Interviewer: The surface this nanobody covers is a patch of strands and an adjoining loop on a secretion system C-terminal sorting domain-containing protein from unclassified Bacteroidota.

The target sequence is: MTDPCFNYTGVEENVSGTEDFSIFPNPTNGIFLIKSNNGINEIKIYNVLGEKIYKIKDCKQMKSIEINLSYYPKGVYFVKINDNNKIYTQKILIK

The starting nanobody is: EVQLVESGGGVVQPGGSLRLSCVASRIDFSERIFAWYRQTPGNQRDWLATIDDPSDTYYADSVKGRFTVSRDNAKNTVYLQMNSLRPEDTALYYCRDIIDDYWGQGTLVTVSS

In silico complex, binder last:
Amino acid sequence: MTDPCFNYTGVEENVSGTEDFSIFPNPTNGIFLIKSNNGINEIKIYNVLGEKIYKIKDCKQMKSIEINLSYYPKGVYFVKINDNNKIYTQKILIK
Amino acid sequence: EVQLVESGGGVVQPGGSLRLSCVASRIDFSERIFAWYRQTPGNQRDWLATIDDPSDTYYADSVKGRFTVSRDNAKNTVYLQMNSLRPEDTALYYCRDIIDDYWGQGTLVTVSS
């Protein structure tokens, strides 16, 4: 439980442009992939009530991480990603 | 760092209306997700509403239809319009930037005859 990083795909890609990140699929059945060209340092996920339900930190600059929230209630969640250059926030829908 | 200041609280009779404001002092206001909460003494904070940019809104069942959250990005302000107020709406009302976990100091709403 104290491990800040879980299993992830480990795919490293160089993506040119303005620090692109993506989360897919969205909507999701609860399993989704987060990608960032700059590497991922921290991921936090919140429900609409503002409760933090998921956290990963110190992901060794991996550019791609798979998240599994299939056991959480269906609904809207907010994902915050810190990729060491910028902080991104994106809405996801778990159906 | 976000600084949030709530205002617009006061004393109002049952059935009345108030509009609360929450002014944020950050230049990237449009990238933030804000929520309103309220608290009575001895109880935990109750979530009321959340607003994301571009204006997606979510409400607790207890206030749906009576309260409306909105935002004006040009003024760095989040609003809570409260209609059909009841004595049980008496509380200290807080706004929050939920992702960075910044809270205002609160504004008091008292609903009584």

With each chain numbered sequentially, not by an antibody scheme, how do they meet?

Designer: Every structure and outcome here is a computed prediction, untested by experiment. The target's loop presents V48, L49 and G50, whose backbone hydrogen-bonds to the binder's Y37, W47, T50 and R96. The target's strands offer Y46, V76, F78 and T89 for packing, along with two lysines, K80 and K91.

Interviewer: Take I33L/T50S. Binder I33 in CDR1 and T50 in CDR2 both rest against target F78, and T50 also bonds to the V48 backbone. What happens?

Designer: The design scores below the start, which remains the current lead. L33 still meets F78, while S50 keeps the hydrogen bond but loses contact with the ring, which binder Y58 now touches. The missing methyl group or leucine's different branching could be responsible.

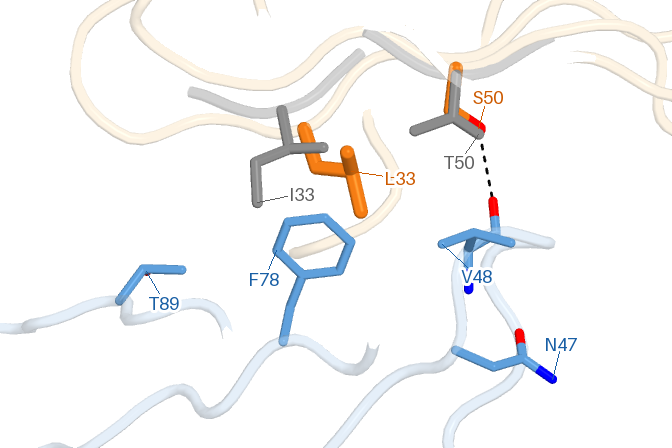
I33L/T50S beside target V48 and F78, with old side chains gray, new ones orange and target residues blue. Each close-up shows one of several predicted models, with close polar atoms joined by dashes; some don't hold up in repeat predictions, and the text doesn't count them.

Interviewer: What about I33Y/I99L? I33 touches target F78, while I99 in CDR3 lies against target Y46, K80 and T89, with a backbone hydrogen bond to Y46.

Designer: This pair scores above the start and becomes the current lead. Y33 stays on F78. L99 keeps the Y46 and T89 contacts and trades packing against K80 for a backbone hydrogen bond to it. That may seat CDR3 better, though neither mutation can take the credit alone.

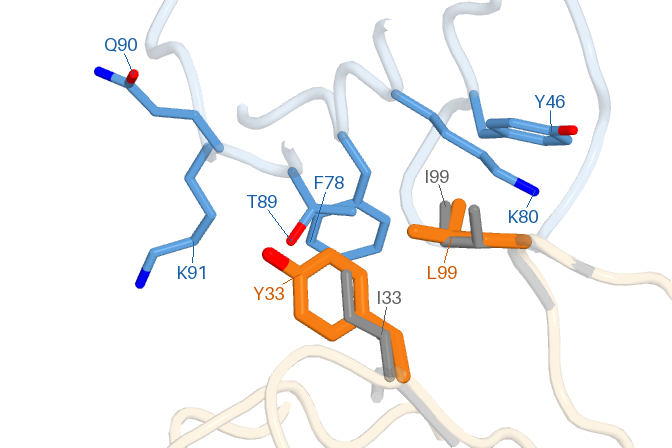
I33Y/I99L among target Y46, F78, K80 and T89.

Interviewer: Binder E31 in CDR1 only grazes target T89. How does E31Y fare?

Designer: It scores about level with the current lead and is not kept. Y31 makes a backbone hydrogen bond to T89, which needs no particular side chain.

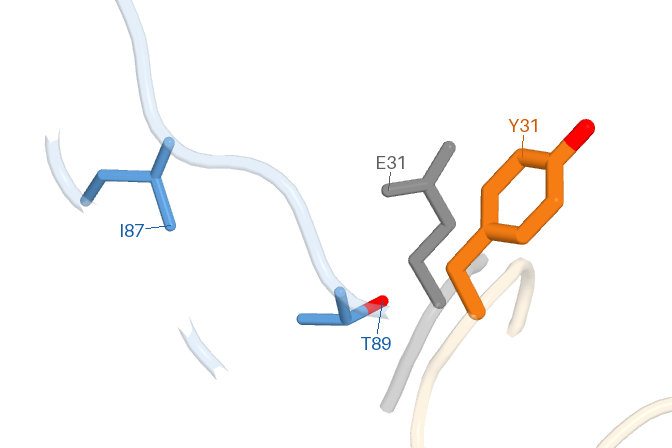
E31Y near target I87 and T89.

Interviewer: And Y33D, replacing the tyrosine that lies on target F78?

Designer: That scores far below the current lead, and no reliable binding arrangement emerges. A short, charged side chain is probably a poor partner for a nonpolar ring, because burying it means giving up water with little in return.

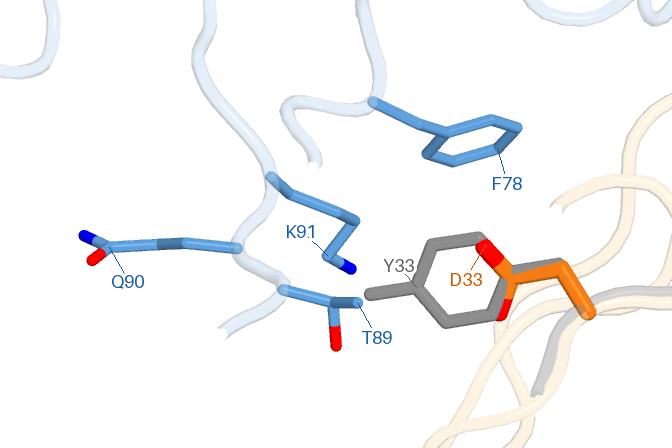
Y33D laid onto the earlier design's pose, near target F78 and T89.

Interviewer: E31K reverses the charge of the binder residue brushing target T89. Does that matter?

Designer: The design scores roughly the same as the current lead, so E31 stays. K31 forms a backbone bond to T89, as tyrosine does. With acidic, aromatic and basic residues faring alike, this side chain seems to contribute little.

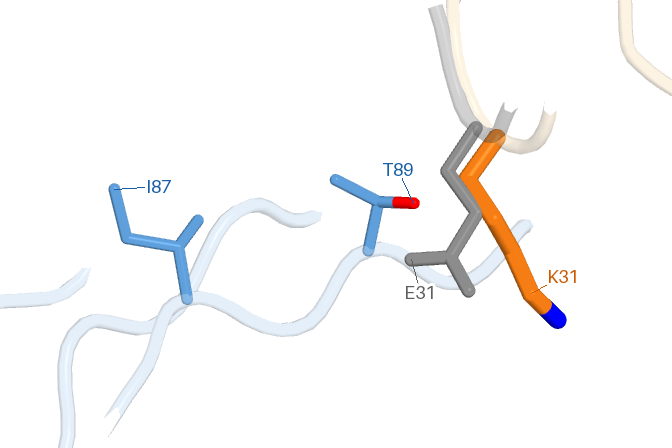
E31K beside target I87 and T89.

Interviewer: Binder P54 in CDR2 has no consistent contact with the target. What does P54E do?

Designer: It scores above the current lead and is carried forward with I33Y/I99L. E54 forms a salt bridge with target K91, and binder I98 shifts from target Y46 to F78. The charge pairing may help, but so may freeing the loop from proline's constraint.

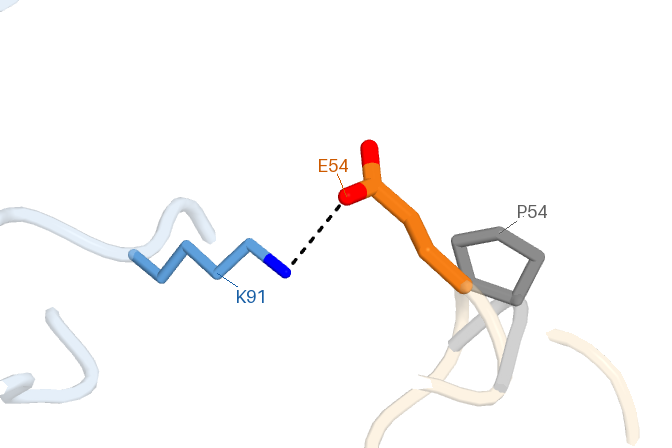
P54E with target K91.

Interviewer: How about T50F, where the binder's threonine bonds to the target's V48 backbone and touches F78?

Designer: Phenylalanine scores far below the current lead, leaving the binder's placement uncertain. It has no hydroxyl for that hydrogen bond, and its ring is probably too large for the space.

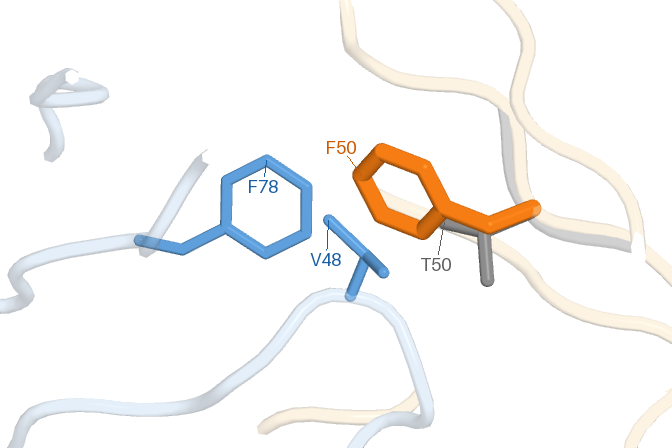
T50F laid onto the earlier design's pose, beside target V48 and F78.

Interviewer: Y33I/E54D changes the tyrosine now touching target F78 and T89, and the glutamate paired with K91. What is the result?

Designer: It scores far below the current lead, and the binder docks differently. I33 lands on target Y46 and G50, while D54 finds no lasting partner. Aspartate's shorter side chain might put its charge in an awkward place, but this design alone cannot separate the two mutations.

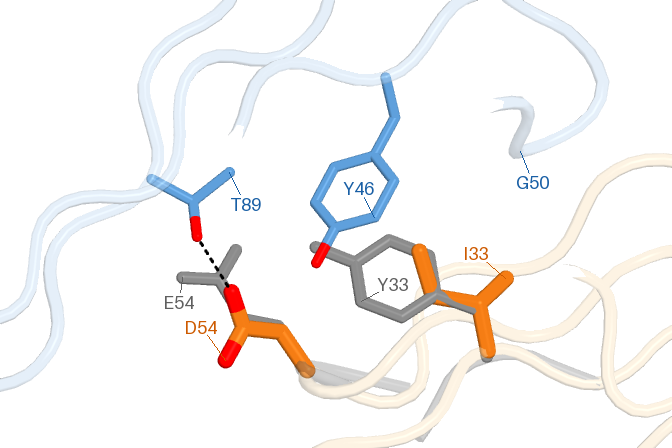
Y33I/E54D with the old binder laid onto the new pose, near target Y46, G50 and T89.

Interviewer: Consider D56I/Y58R in CDR2. Binder D56 pairs with target K91, and Y58 covers target V48 and V76.

Designer: Together they score far below the current lead, with no dependable model of the complex. One mutation removes a salt bridge and the other brings a charge to two valines, so either could plausibly do the damage.

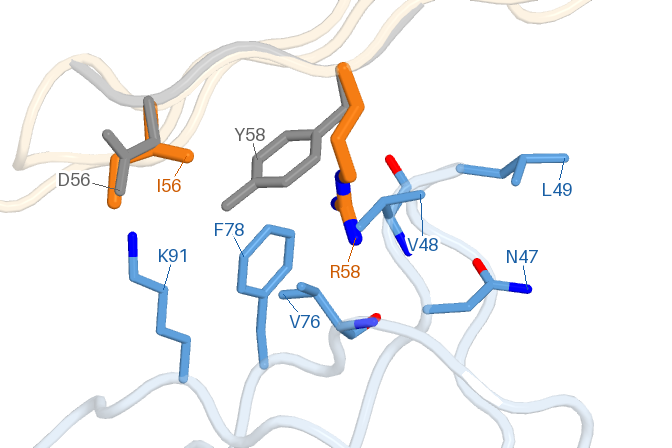
D56I/Y58R laid onto the earlier design's pose, near target V48, V76 and K91.

Interviewer: What if E54N neutralizes the binder glutamate that pairs with target K91?

Designer: The result scores about on a par with the current lead, which keeps E54. N54 makes no steady contact, so the salt bridge looks dispensable here. The gain from P54E may owe more to loop conformation than to charge.

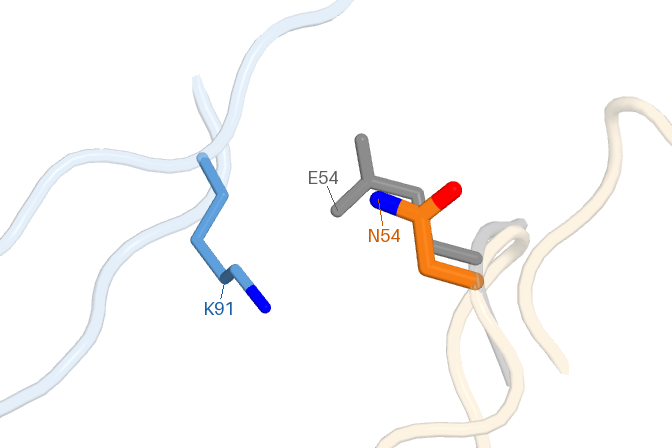
E54N with target K91.

Interviewer: And S30R, at a CDR1 serine with no regular target contact?

Designer: It scores about even with the current lead and is dropped. Arginine finds no partner either, presumably because the position lies outside the interface.

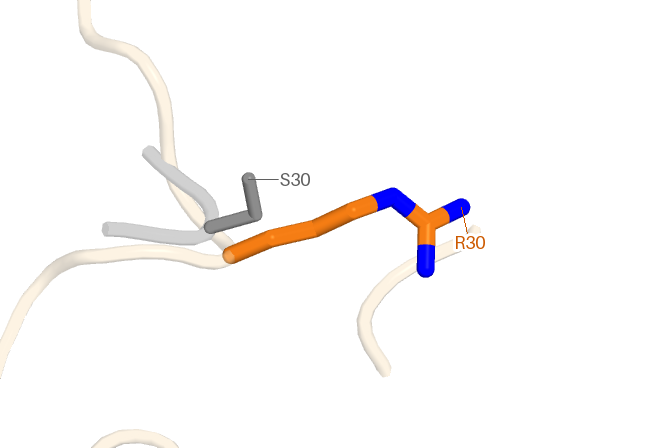
S30R, with no target residue close enough to draw.

Interviewer: In Y58F/I98Y, binder Y58 starts on target V48 and V76, and I98 in CDR3 on target G50 and F78. How does it compare?

Designer: It scores far below the current lead, and the binder cannot be placed with confidence. Tyrosine may be too bulky beside G50, although the loss of Y58's hydroxyl cannot be ruled out.

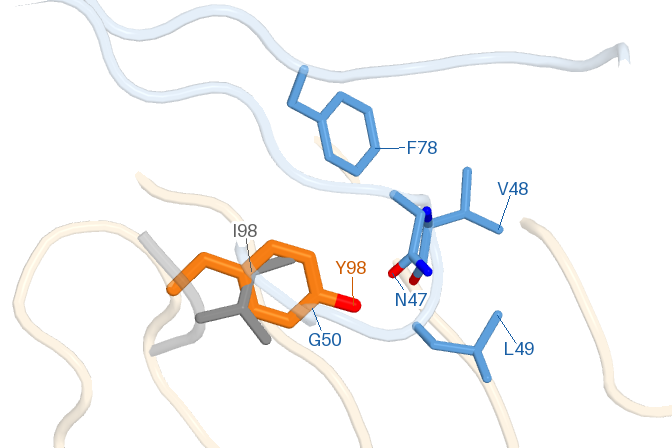
I98Y laid onto the earlier design's pose, near target G50 and F78.

Interviewer: What of Y33W/Y58Q? These binder tyrosines sit on target F78 and T89, and on V48 and V76, respectively.

Designer: This design also scores far below the current lead, without a trustworthy pose. Tryptophan might crowd F78, and polar glutamine might cover the valines poorly. Their effects cannot be told apart.

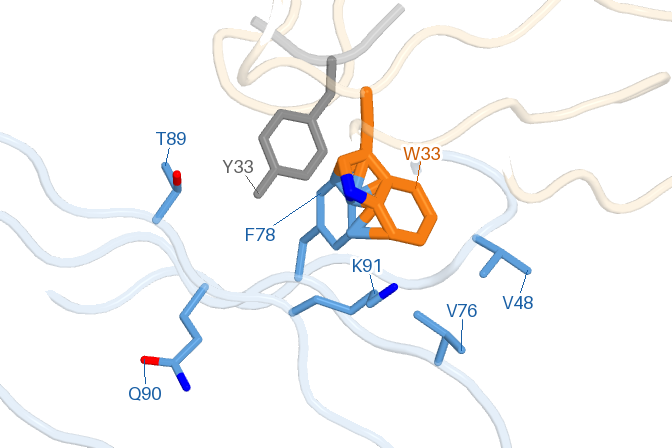
Y33W with target V48, V76, F78 and T89.

Interviewer: Y33S puts a serine where the binder's tyrosine meets target F78 and T89. Where does that land?

Designer: Serine scores far below the current lead and gives no convincing complex. Since it is uncharged, the trouble it shares with aspartate is probably the loss of nonpolar bulk against F78.

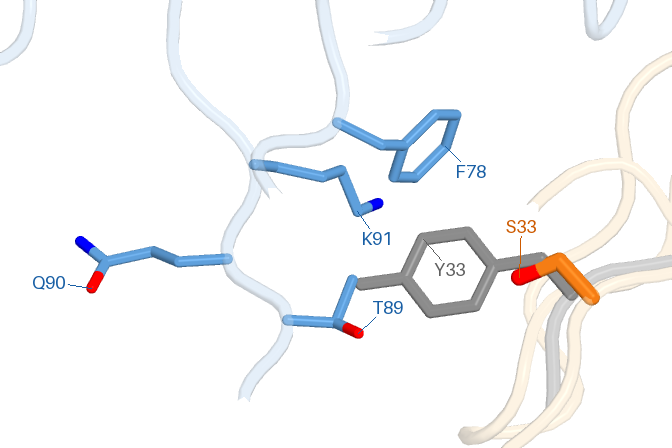
Y33S near target F78 and T89.

Interviewer: T50K replaces the binder threonine that bonds to the target's V48 backbone and touches F78. How does it do?

Designer: It scores far below the current lead, with no settled pose. Lysine lacks threonine's hydroxyl, and its long, charged side chain probably fits this site no better than phenylalanine.

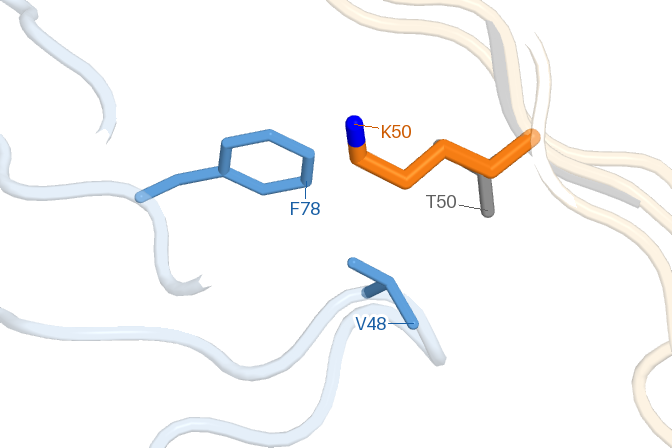
T50K laid onto the earlier design's pose, beside target V48 and F78.

Interviewer: And Y33I alone, replacing the binder tyrosine on target F78 and T89?

Designer: Isoleucine scores above the current lead and is kept, alongside E54 and L99. I33 touches F78 but not T89, and binder T50 loses its own contact with F78. The contacts do not explain the gain, though a compact, branched side chain may fit the ring more comfortably. This design differs from Y33I/E54D only at position 54, which points to aspartate as the problem there.

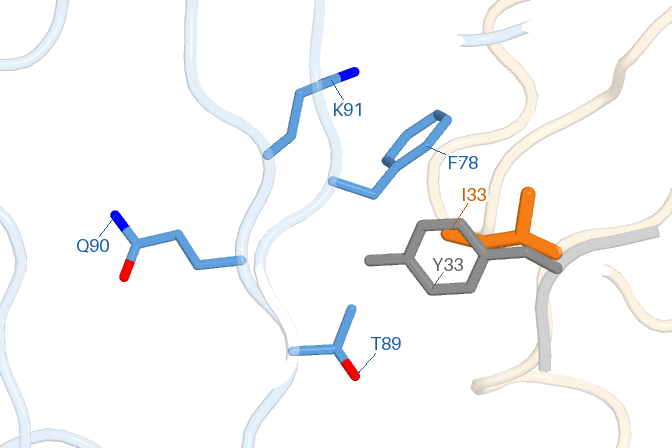
Y33I near target F78 and T89.

Interviewer: Which design is best overall?

Designer: The start with P54E/I99L, which scores far above it and has a confidently predicted interface.

Its sequence is: EVQLVESGGGVVQPGGSLRLSCVASRIDFSERIFAWYRQTPGNQRDWLATIDDESDTYYADSVKGRFTVSRDNAKNTVYLQMNSLRPEDTALYYCRDILDDYWGQGTLVTVSS

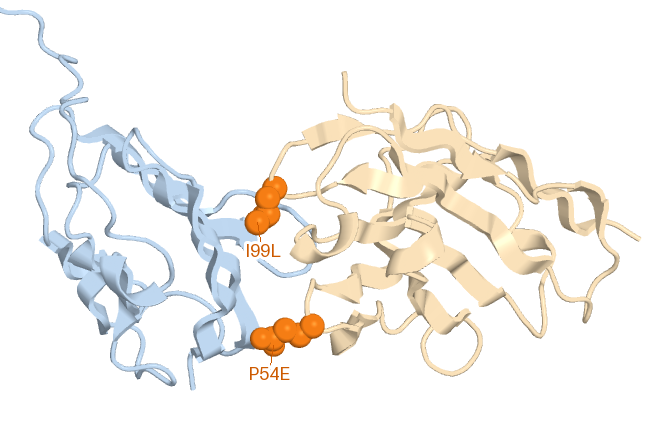
The whole complex, target pale blue and binder pale orange, with P54E/I99L as orange spheres.

Interviewer: What does this target want from a binder?

Designer: The predictions favor aliphatic side chains around target F78, supplied by binder I33, I98 and L99, with L99 also reaching target Y46 and T89. They favor threonine at binder position 50, which joins Y37, W47 and R96 in bonding to the target loop's backbone. Binder Y58 covers target V48 and V76 and looks worth keeping, though it is only changed in pairs. Acidic residues meet the lysines: binder D52, E54 and D56 at target K91, and binder D100 at target K80.

On the binder, positions 30 and 31 appear tolerant, and asparagine can stand in at 54, at least alongside Y33. The predictions argue against small polar residues at 33, large side chains at 50, and aspartate at 54 alongside I33.